Engineer: The target is an ArsR family transcriptional regulator from Archaeoglobaceae.

Target sequence: MREVIRMFVRDLDLIRFIEGNNGICISDVARRLKMPYSTAYVKVHRLEKAGLLDFEYVSGKKTIKLTETAIELIQALEMIEREKKELKH

Starting nanobody, numbered sequentially: QVQLQESGGGLVQAGESLRLSCAASGGTSSIDIMGWFRQAPGKEREFVASILVRNGDSYAMDFVKGRFTISRDNSKNTLYLQMNSLKPEDTAVYYCAADDLDVEGDDNEPFAYWGQGTQVTVSS

The predicted pose of the binder on its target:
């Protein structure tokens, strides 16, 4: 399994949180997911190094956004989940 | 195995400065991020500042922003913390920490490698 896919699966809850929340920063991640700032900081930078997140400055704030790779992986996962659900019906 | 050694702690008066150093040795080529934590007596260890090895991007928590500056010498694998305008509430054991962002970590221990700590005491 590629390193990117492994990181995606490991931190899927964080990735889905970022997908649902535009314009957030690392302190928002820490506060809303109830984790220490150092934990949020390391997790976010790990995903950035893996190519699943990028940073963007908006109004002087360093904000987090998903990369195209992360969006494509989310879409692939959602398609698989829909197909499995339909087959079980 | 990565080893981290802090130095530069001591006793100073409020308003004075100290510079902490952290020498990294061992398998250091995989280190992506370094940082400083501190722990005052009876308190939880708290994050102070960090720096990315790749590009030198740094961050410091608001409670030290403008007073503490983190930096790194890539050629010597040495991390620094310049602490200015010290206050009695800065009294703590200061720890150097490092991590390899390519390795899955423990959510409860976000940095994989830790030094033994150096005491900083700020008298009023």
């Amino acid at each position: 399994m590629r390193e990117v896919i492994r990181m995606f699966v490991r931190d899927l809850d964080l990735i889905r949180f970022i997908e649902g929340n535009n314009g957030i920063c690392i302190s928002d991640v820490a506060r809303r997911l109830k984790m220490p700032y150092s934990t949020a900081y390391v997790k976010v930078h790990r995903l950035e190094k893996a190519g699943l997140l990028d940073f963007e400055y908006v109004s002087g704030k360093k904000t987090i956004k998903l990369t195209e790779t992360a969006i494509e992986l989310i879409q692939a996962l959602e398609m698989i989940e829909r197909e499995k659900k339909e087959l079980k019906h | 195995q990565v080893q981290l050694q802090e130095s530069g702690g001591g006793l100073v008066q409020a308003g004075e400065s100290l510079r902490l150093s952290c020498a990294a040795s061992g398998g250091t080529s995989s280190i992506d991020i370094m940082g400083w934590f501190r722990q005052a007596p009876g308190k939880e260890r708290e994050f102070v500042a960090s720096i990315l090895v790749r590009n030198g991007d740094s961050y410091a928590m608001d409670f030290v922003k403008g007073r503490f500056t983190i930096s790194r010498d890539n050629s010597k694998n040495t991390l620094y913390l310049q602490m200015n305008s010290l206050k009695p509430e800065d009294t703590a054991v200061y720890y150097c920490a490092a991590d390899d962002l390519d390795v899955e970590g423990d959510d409860n221990e976000p940095f994989a490698y830790w030094g033994q700590g150096t005491q900083v005491t700020v008298s009023s």

Analyst: All structures and binding changes here are predicted, not measured.

Engineer: In the first round, how does L52V/D57R/D107R rank against the starting parent?

Analyst: The parent is predicted to bind far more strongly. Its L52 rests against target H45, D57 grazes target K62, and D107 forms salt bridges with target R10 and K43. The new arginines may be repelled by those positive residues, but the variant has no reliable pose to show it.

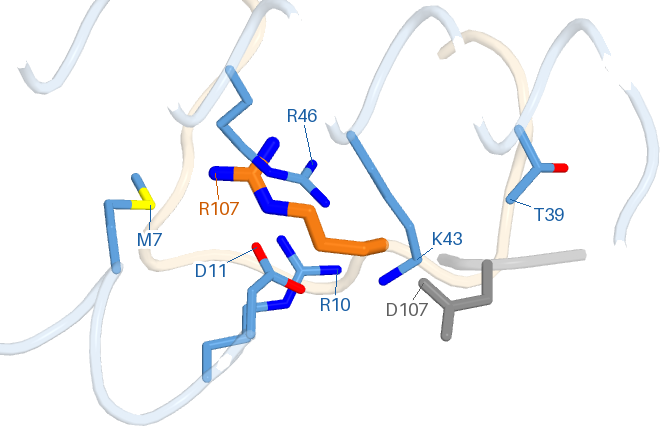
D107R overlaid on the parent's pose near target R10 and K43, with old side chains gray, new ones orange and target residues blue. The close-ups each come from a single predicted structure, whose polar contacts are dashed; the description keeps to bonds found in a majority of the models.

Engineer: Is R54H/D107G a stronger binder?

Analyst: No, it is predicted to be far weaker, with no dependable pose. It removes the acid at CDR3 position 107 and the CDR2 arginine that pairs with target E48. Either loss could be responsible.

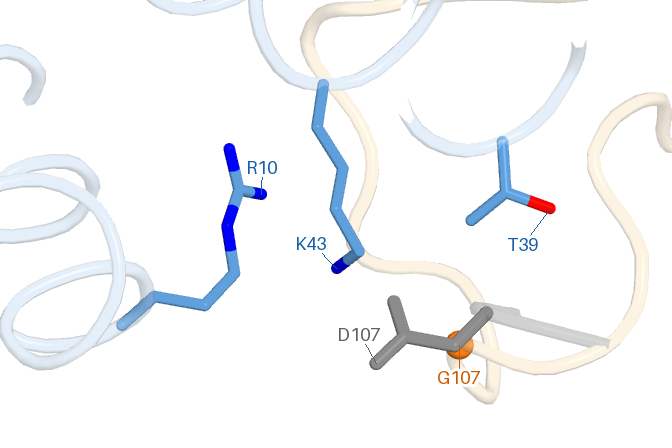
D107G with target R10, T39 and K43.

Engineer: Does L101F strengthen, weaken or preserve binding?

Analyst: It preserves it, by this estimate. The leucine in CDR3 lies against target H45 and R46, whereas the phenylalanine meets target P36 in a different pose. The parent stays.

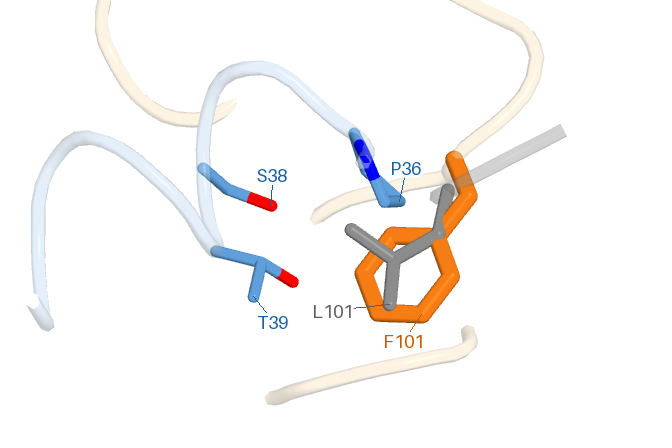
L101F near target P36, with the old binder overlaid on the new pose.

Engineer: Does V103L/E109Q gain or lose affinity?

Analyst: Neither, as modelled, so the parent stays. V103 only brushes target R46, while L103 reaches target E3, M7 and A50. However, binder D102 loses its salt bridge to target K49, so gains and losses may cancel. Neither residue at 109 makes steady contact.

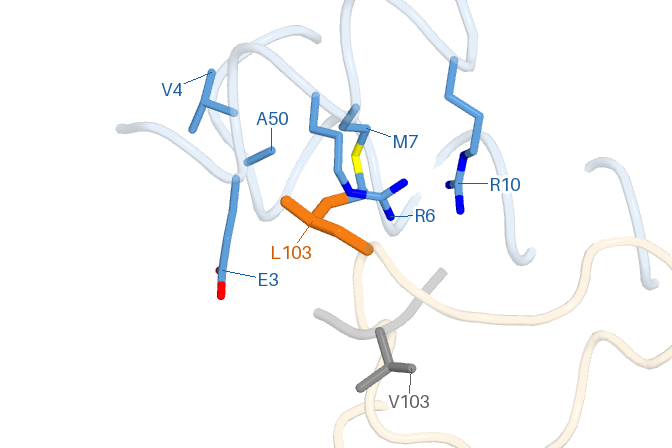
V103L with target E3, M7, R10 and A50.

Engineer: How would P110G change the interaction?

Analyst: It is expected to strengthen it, and becomes the parent. The CDR3 proline sits against target S38, T39 and V42, while glycine makes only glancing contact. Binder E109 gains a backbone hydrogen bond to target S38, although D107 loses its salt bridges. Glycine's flexibility may let the loop settle better on this helix.

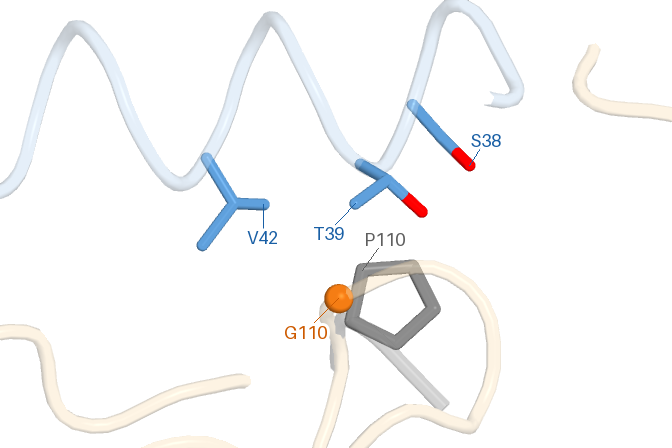
P110G with target S38, T39 and V42.

Engineer: What is the binding consequence of F111H?

Analyst: Greatly reduced binding is predicted, without a reliable pose. F111 in CDR3 covers target V42, and a smaller, polar histidine is probably a poor partner for that hydrophobic side chain.

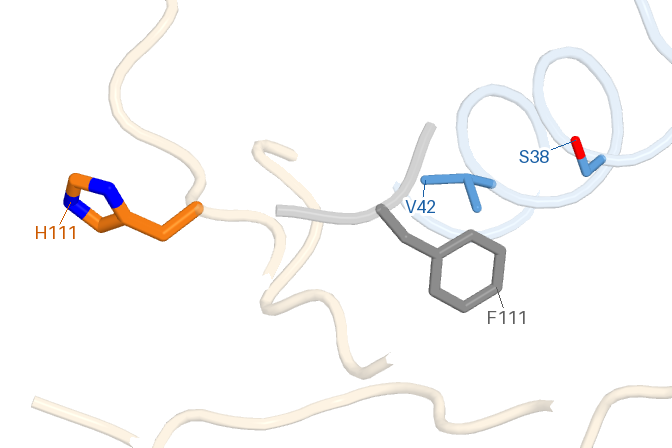
F111H overlaid on the parent's pose beside target S38 and V42.

Engineer: Which binds more strongly, D32Y/L52W/D99Q or the parent?

Analyst: The parent, by a wide predicted margin. Its D32 in CDR1 pairs with target K49, and D99 in CDR3 with target R46. The variant neutralizes both and puts a bulky tryptophan where L52 meets target H45. With no trustworthy pose, the effects cannot be separated.

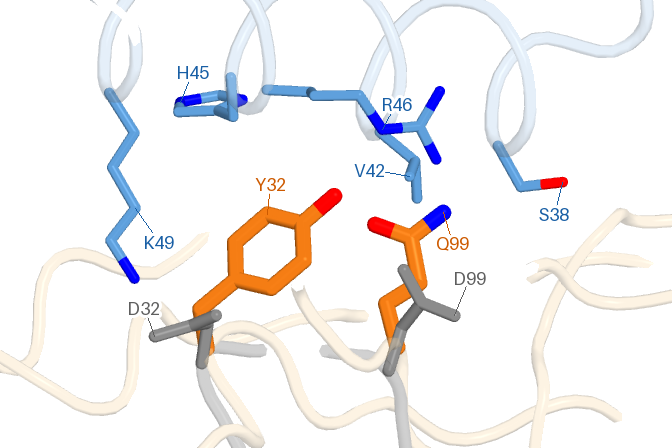
D99Q and D32Y overlaid on the parent's pose near target R46 and K49.

Engineer: Is L101F a stronger binder now that the parent has G110?

Analyst: Yes, it is predicted to be stronger, and is carried forward. The ring keeps leucine's contacts with target H45 and R46 and extends to V42 and K49, while its backbone hydrogen-bonds to target R10. Binder S50 loses its hold on target Y41. This substitution is neutral alongside P110, so the glycine may be what lets the loop seat the ring.

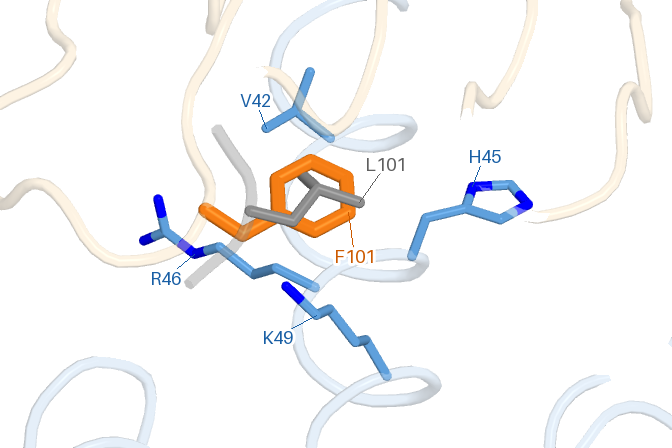
L101F with target V42, H45, R46 and K49.

Engineer: What is your estimate for D57E/D99V/V103I?

Analyst: It strengthens binding, by this estimate, and becomes the parent. The longer E57 in CDR2 forms a salt bridge to target K62 that aspartate lacks. V99 settles against target V42, which D99 now only skims, and I103 has no steady contact. Binder S50 also regains target Y41. Both 57 and 99 look helpful, but neither is tested alone.

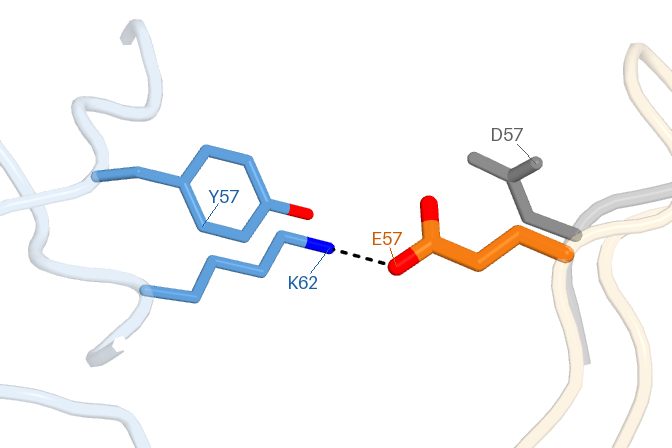
D57E with target Y57 and K62.

Engineer: Does D32Y/V99L gain or lose affinity?

Analyst: It loses a great deal of predicted affinity and has no dependable pose. Tyrosine cannot replace the charge pairing of D32 with target K49, and leucine may be too large where V99 meets target V42.

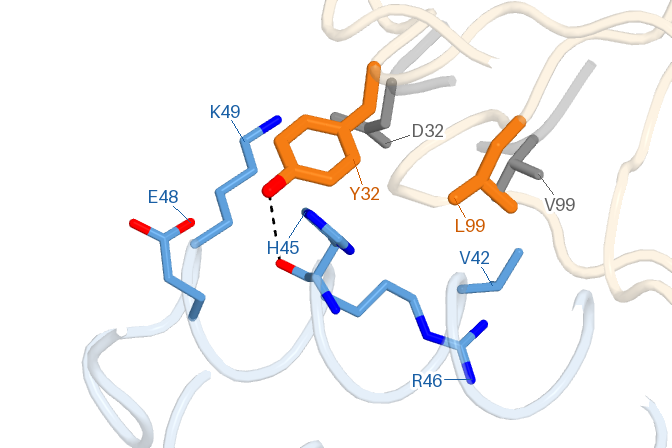
D32Y and V99L near target V42 and K49.

Engineer: How would F101Y change things?

Analyst: It is expected to weaken binding sharply. Tyrosine still touches target K49 and hydrogen-bonds to target E3, but loses the packing on target H45 and R46 and the backbone bond to R10. Binder D102 also loses its salt bridge to target R6. The hydroxyl appears to draw the ring out of a better position.

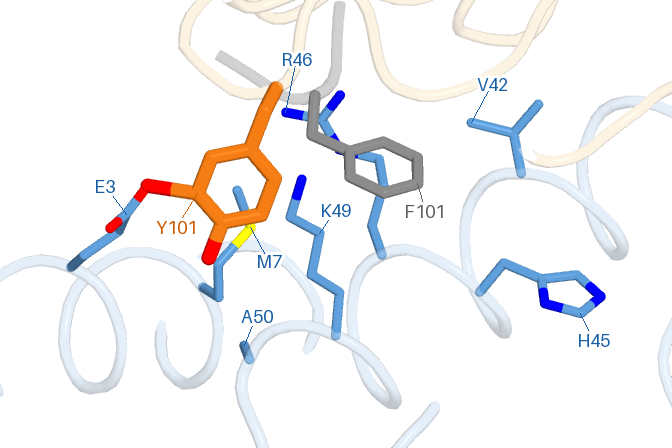
F101Y with target E3, H45, R46 and K49.

Engineer: What does T28I do to binding?

Analyst: Predicted binding is unaltered, and the parent stays. Neither side chain at this CDR1 position touches the target consistently.

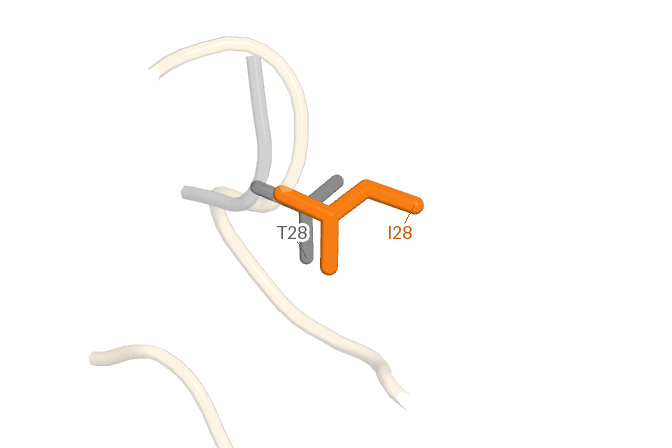
T28I, with no target residue close enough to draw.

Engineer: How does I103K/A112D rank against the parent?

Analyst: The variant is predicted to be stronger and is carried forward. Unlike I103, K103 makes a backbone hydrogen bond to target R10, while position 112 has no steady contact before or after. Binder E104 gains a salt bridge to target R6, and F111 reaches target S38. The benefit may come indirectly from CDR3's shape, and neither substitution can be credited alone.

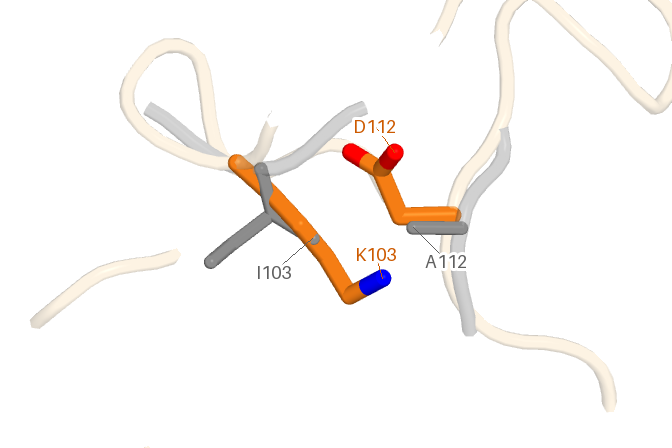
I103K and A112D, with no target residue close enough to draw.

Engineer: Is E57F a stronger binder?

Analyst: No, it is modelled as far weaker. The salt bridge to target K62 disappears and the ring finds no steady partner. That suggests this position needs an acid long enough to reach the lysine.

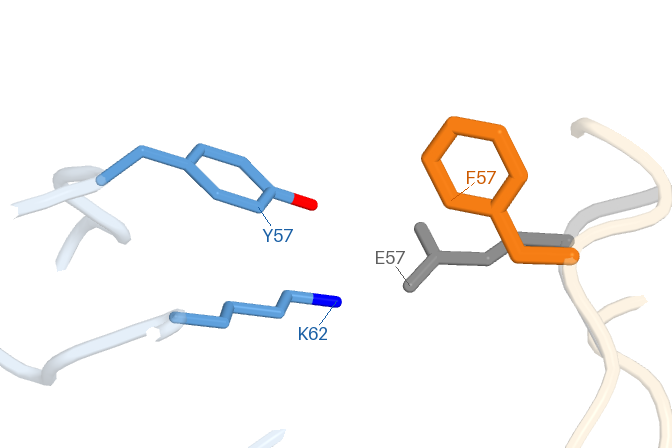
E57F with target Y57 and K62.

Engineer: Does F101D/F111L strengthen, weaken or preserve binding?

Analyst: It weakens it greatly, by this estimate, leaving no reliable pose. The parent's F101 lies across target H45, R46 and K49, and F111 across target S38 and V42. Although aspartate suits the nearby positive charges, it probably cannot replace a broad ring, and the leucine may also cover too little.

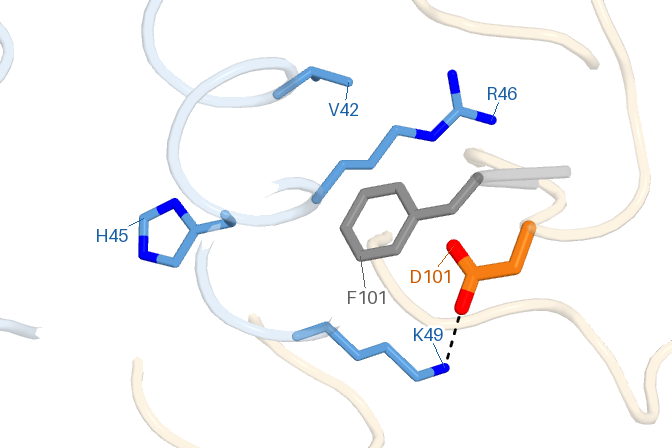
F101D with target V42, H45, R46 and K49.

Engineer: Does Y59L/F111R gain or lose affinity?

Analyst: It loses heavily in the prediction, again without a dependable pose. Y59 in CDR2 nestles against target Y37 and Y41. Leucine gives up that aromatic contact, while arginine brings a charge to the site facing hydrophobic target V42. Either could explain the loss.

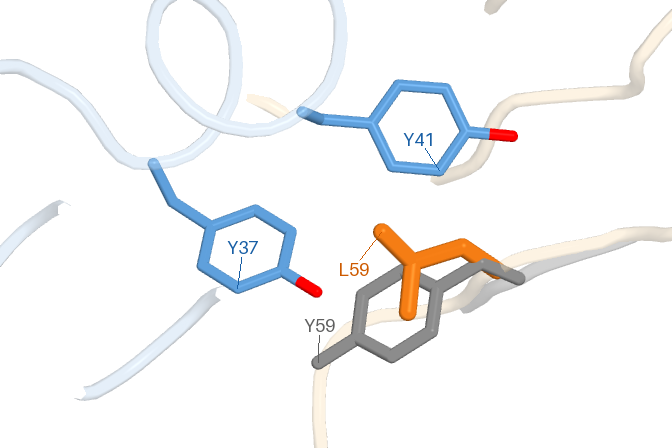
Y59L overlaid on the parent's pose beside target Y37 and Y41.

Engineer: How would D32S change the interaction?

Analyst: It is predicted to weaken it greatly. The salt bridge to target K49 goes, and serine makes no steady contact. Binder Y59 also slips off target Y41, and new CDR3 backbone bonds to target R46 evidently do not compensate. Together with the D32Y variants, this suggests that the charge at 32 matters.

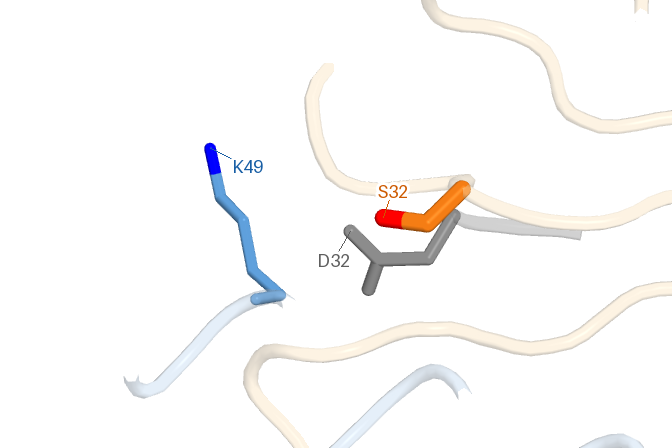
D32S with target K49.

Engineer: What is the consequence of L52M/D106Y?

Analyst: Reduced binding is predicted. Methionine touches target H45 just as leucine does, but Y106 loses the aspartate's salt bridges to target R10 and R46 and finds nothing in their place. That is the likelier cause, though it is not isolated.

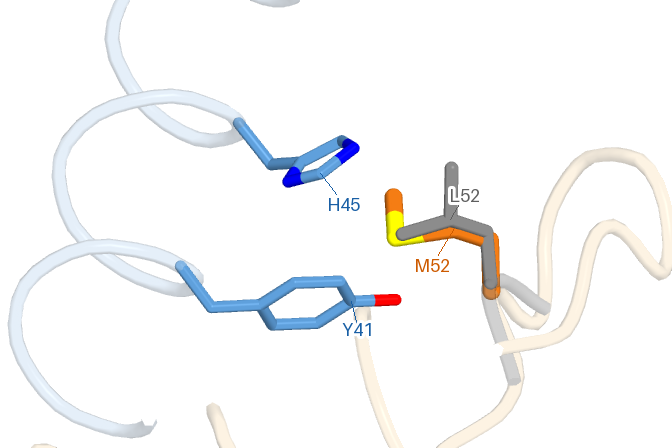
L52M with target Y41 and H45.

Engineer: Which design is best overall?

Analyst: The one carrying D57E/D99V/L101F/V103K/P110G/A112D. It is predicted to bind far more strongly than the starting nanobody, with a confidently modelled interface.

Final sequence: QVQLQESGGGLVQAGESLRLSCAASGGTSSIDIMGWFRQAPGKEREFVASILVRNGESYAMDFVKGRFTISRDNSKNTLYLQMNSLKPEDTAVYYCAAVDFDKEGDDNEGFDYWGQGTQVTVSS

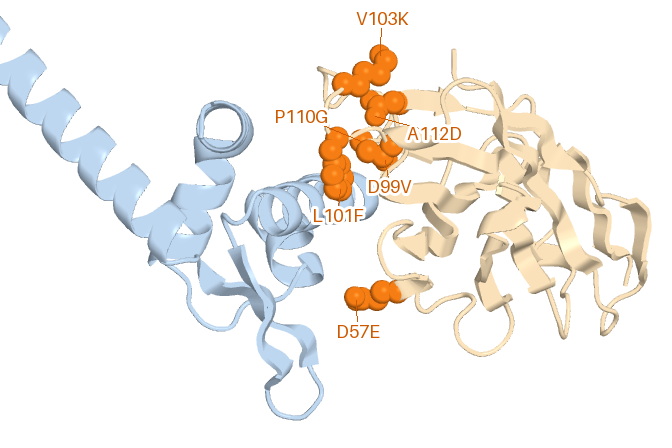
The final complex, with the target pale blue, the binder pale orange and side chains that differ from the start as orange spheres.

Engineer: What does this target want from a binder?

Analyst: The predictions favor aromatic and hydrophobic cover along the target helix from Y37 to K49. Binder F101 lies on target H45, R46 and K49, while F111 and V99 meet target V42. Binder F47, Y59 and I33 cover target Y37 and Y41, and L52 meets target H45. A flexible glycine at 110 appears to help CDR3 fit.

Around that core, they favor complementary charges, mostly acids: binder D32 for target K49, E57 for target K62, D102 and E104 for target R6, and D106 for target R10 and R46. Binder R54 pairs with target E48.

The clearest things to avoid are removing the acid at 32 or 57, adding a hydroxyl to F101, and putting a polar residue at 111. Replacing R54, Y59, D106 or D107 also looks risky, though that evidence comes only from combined substitutions.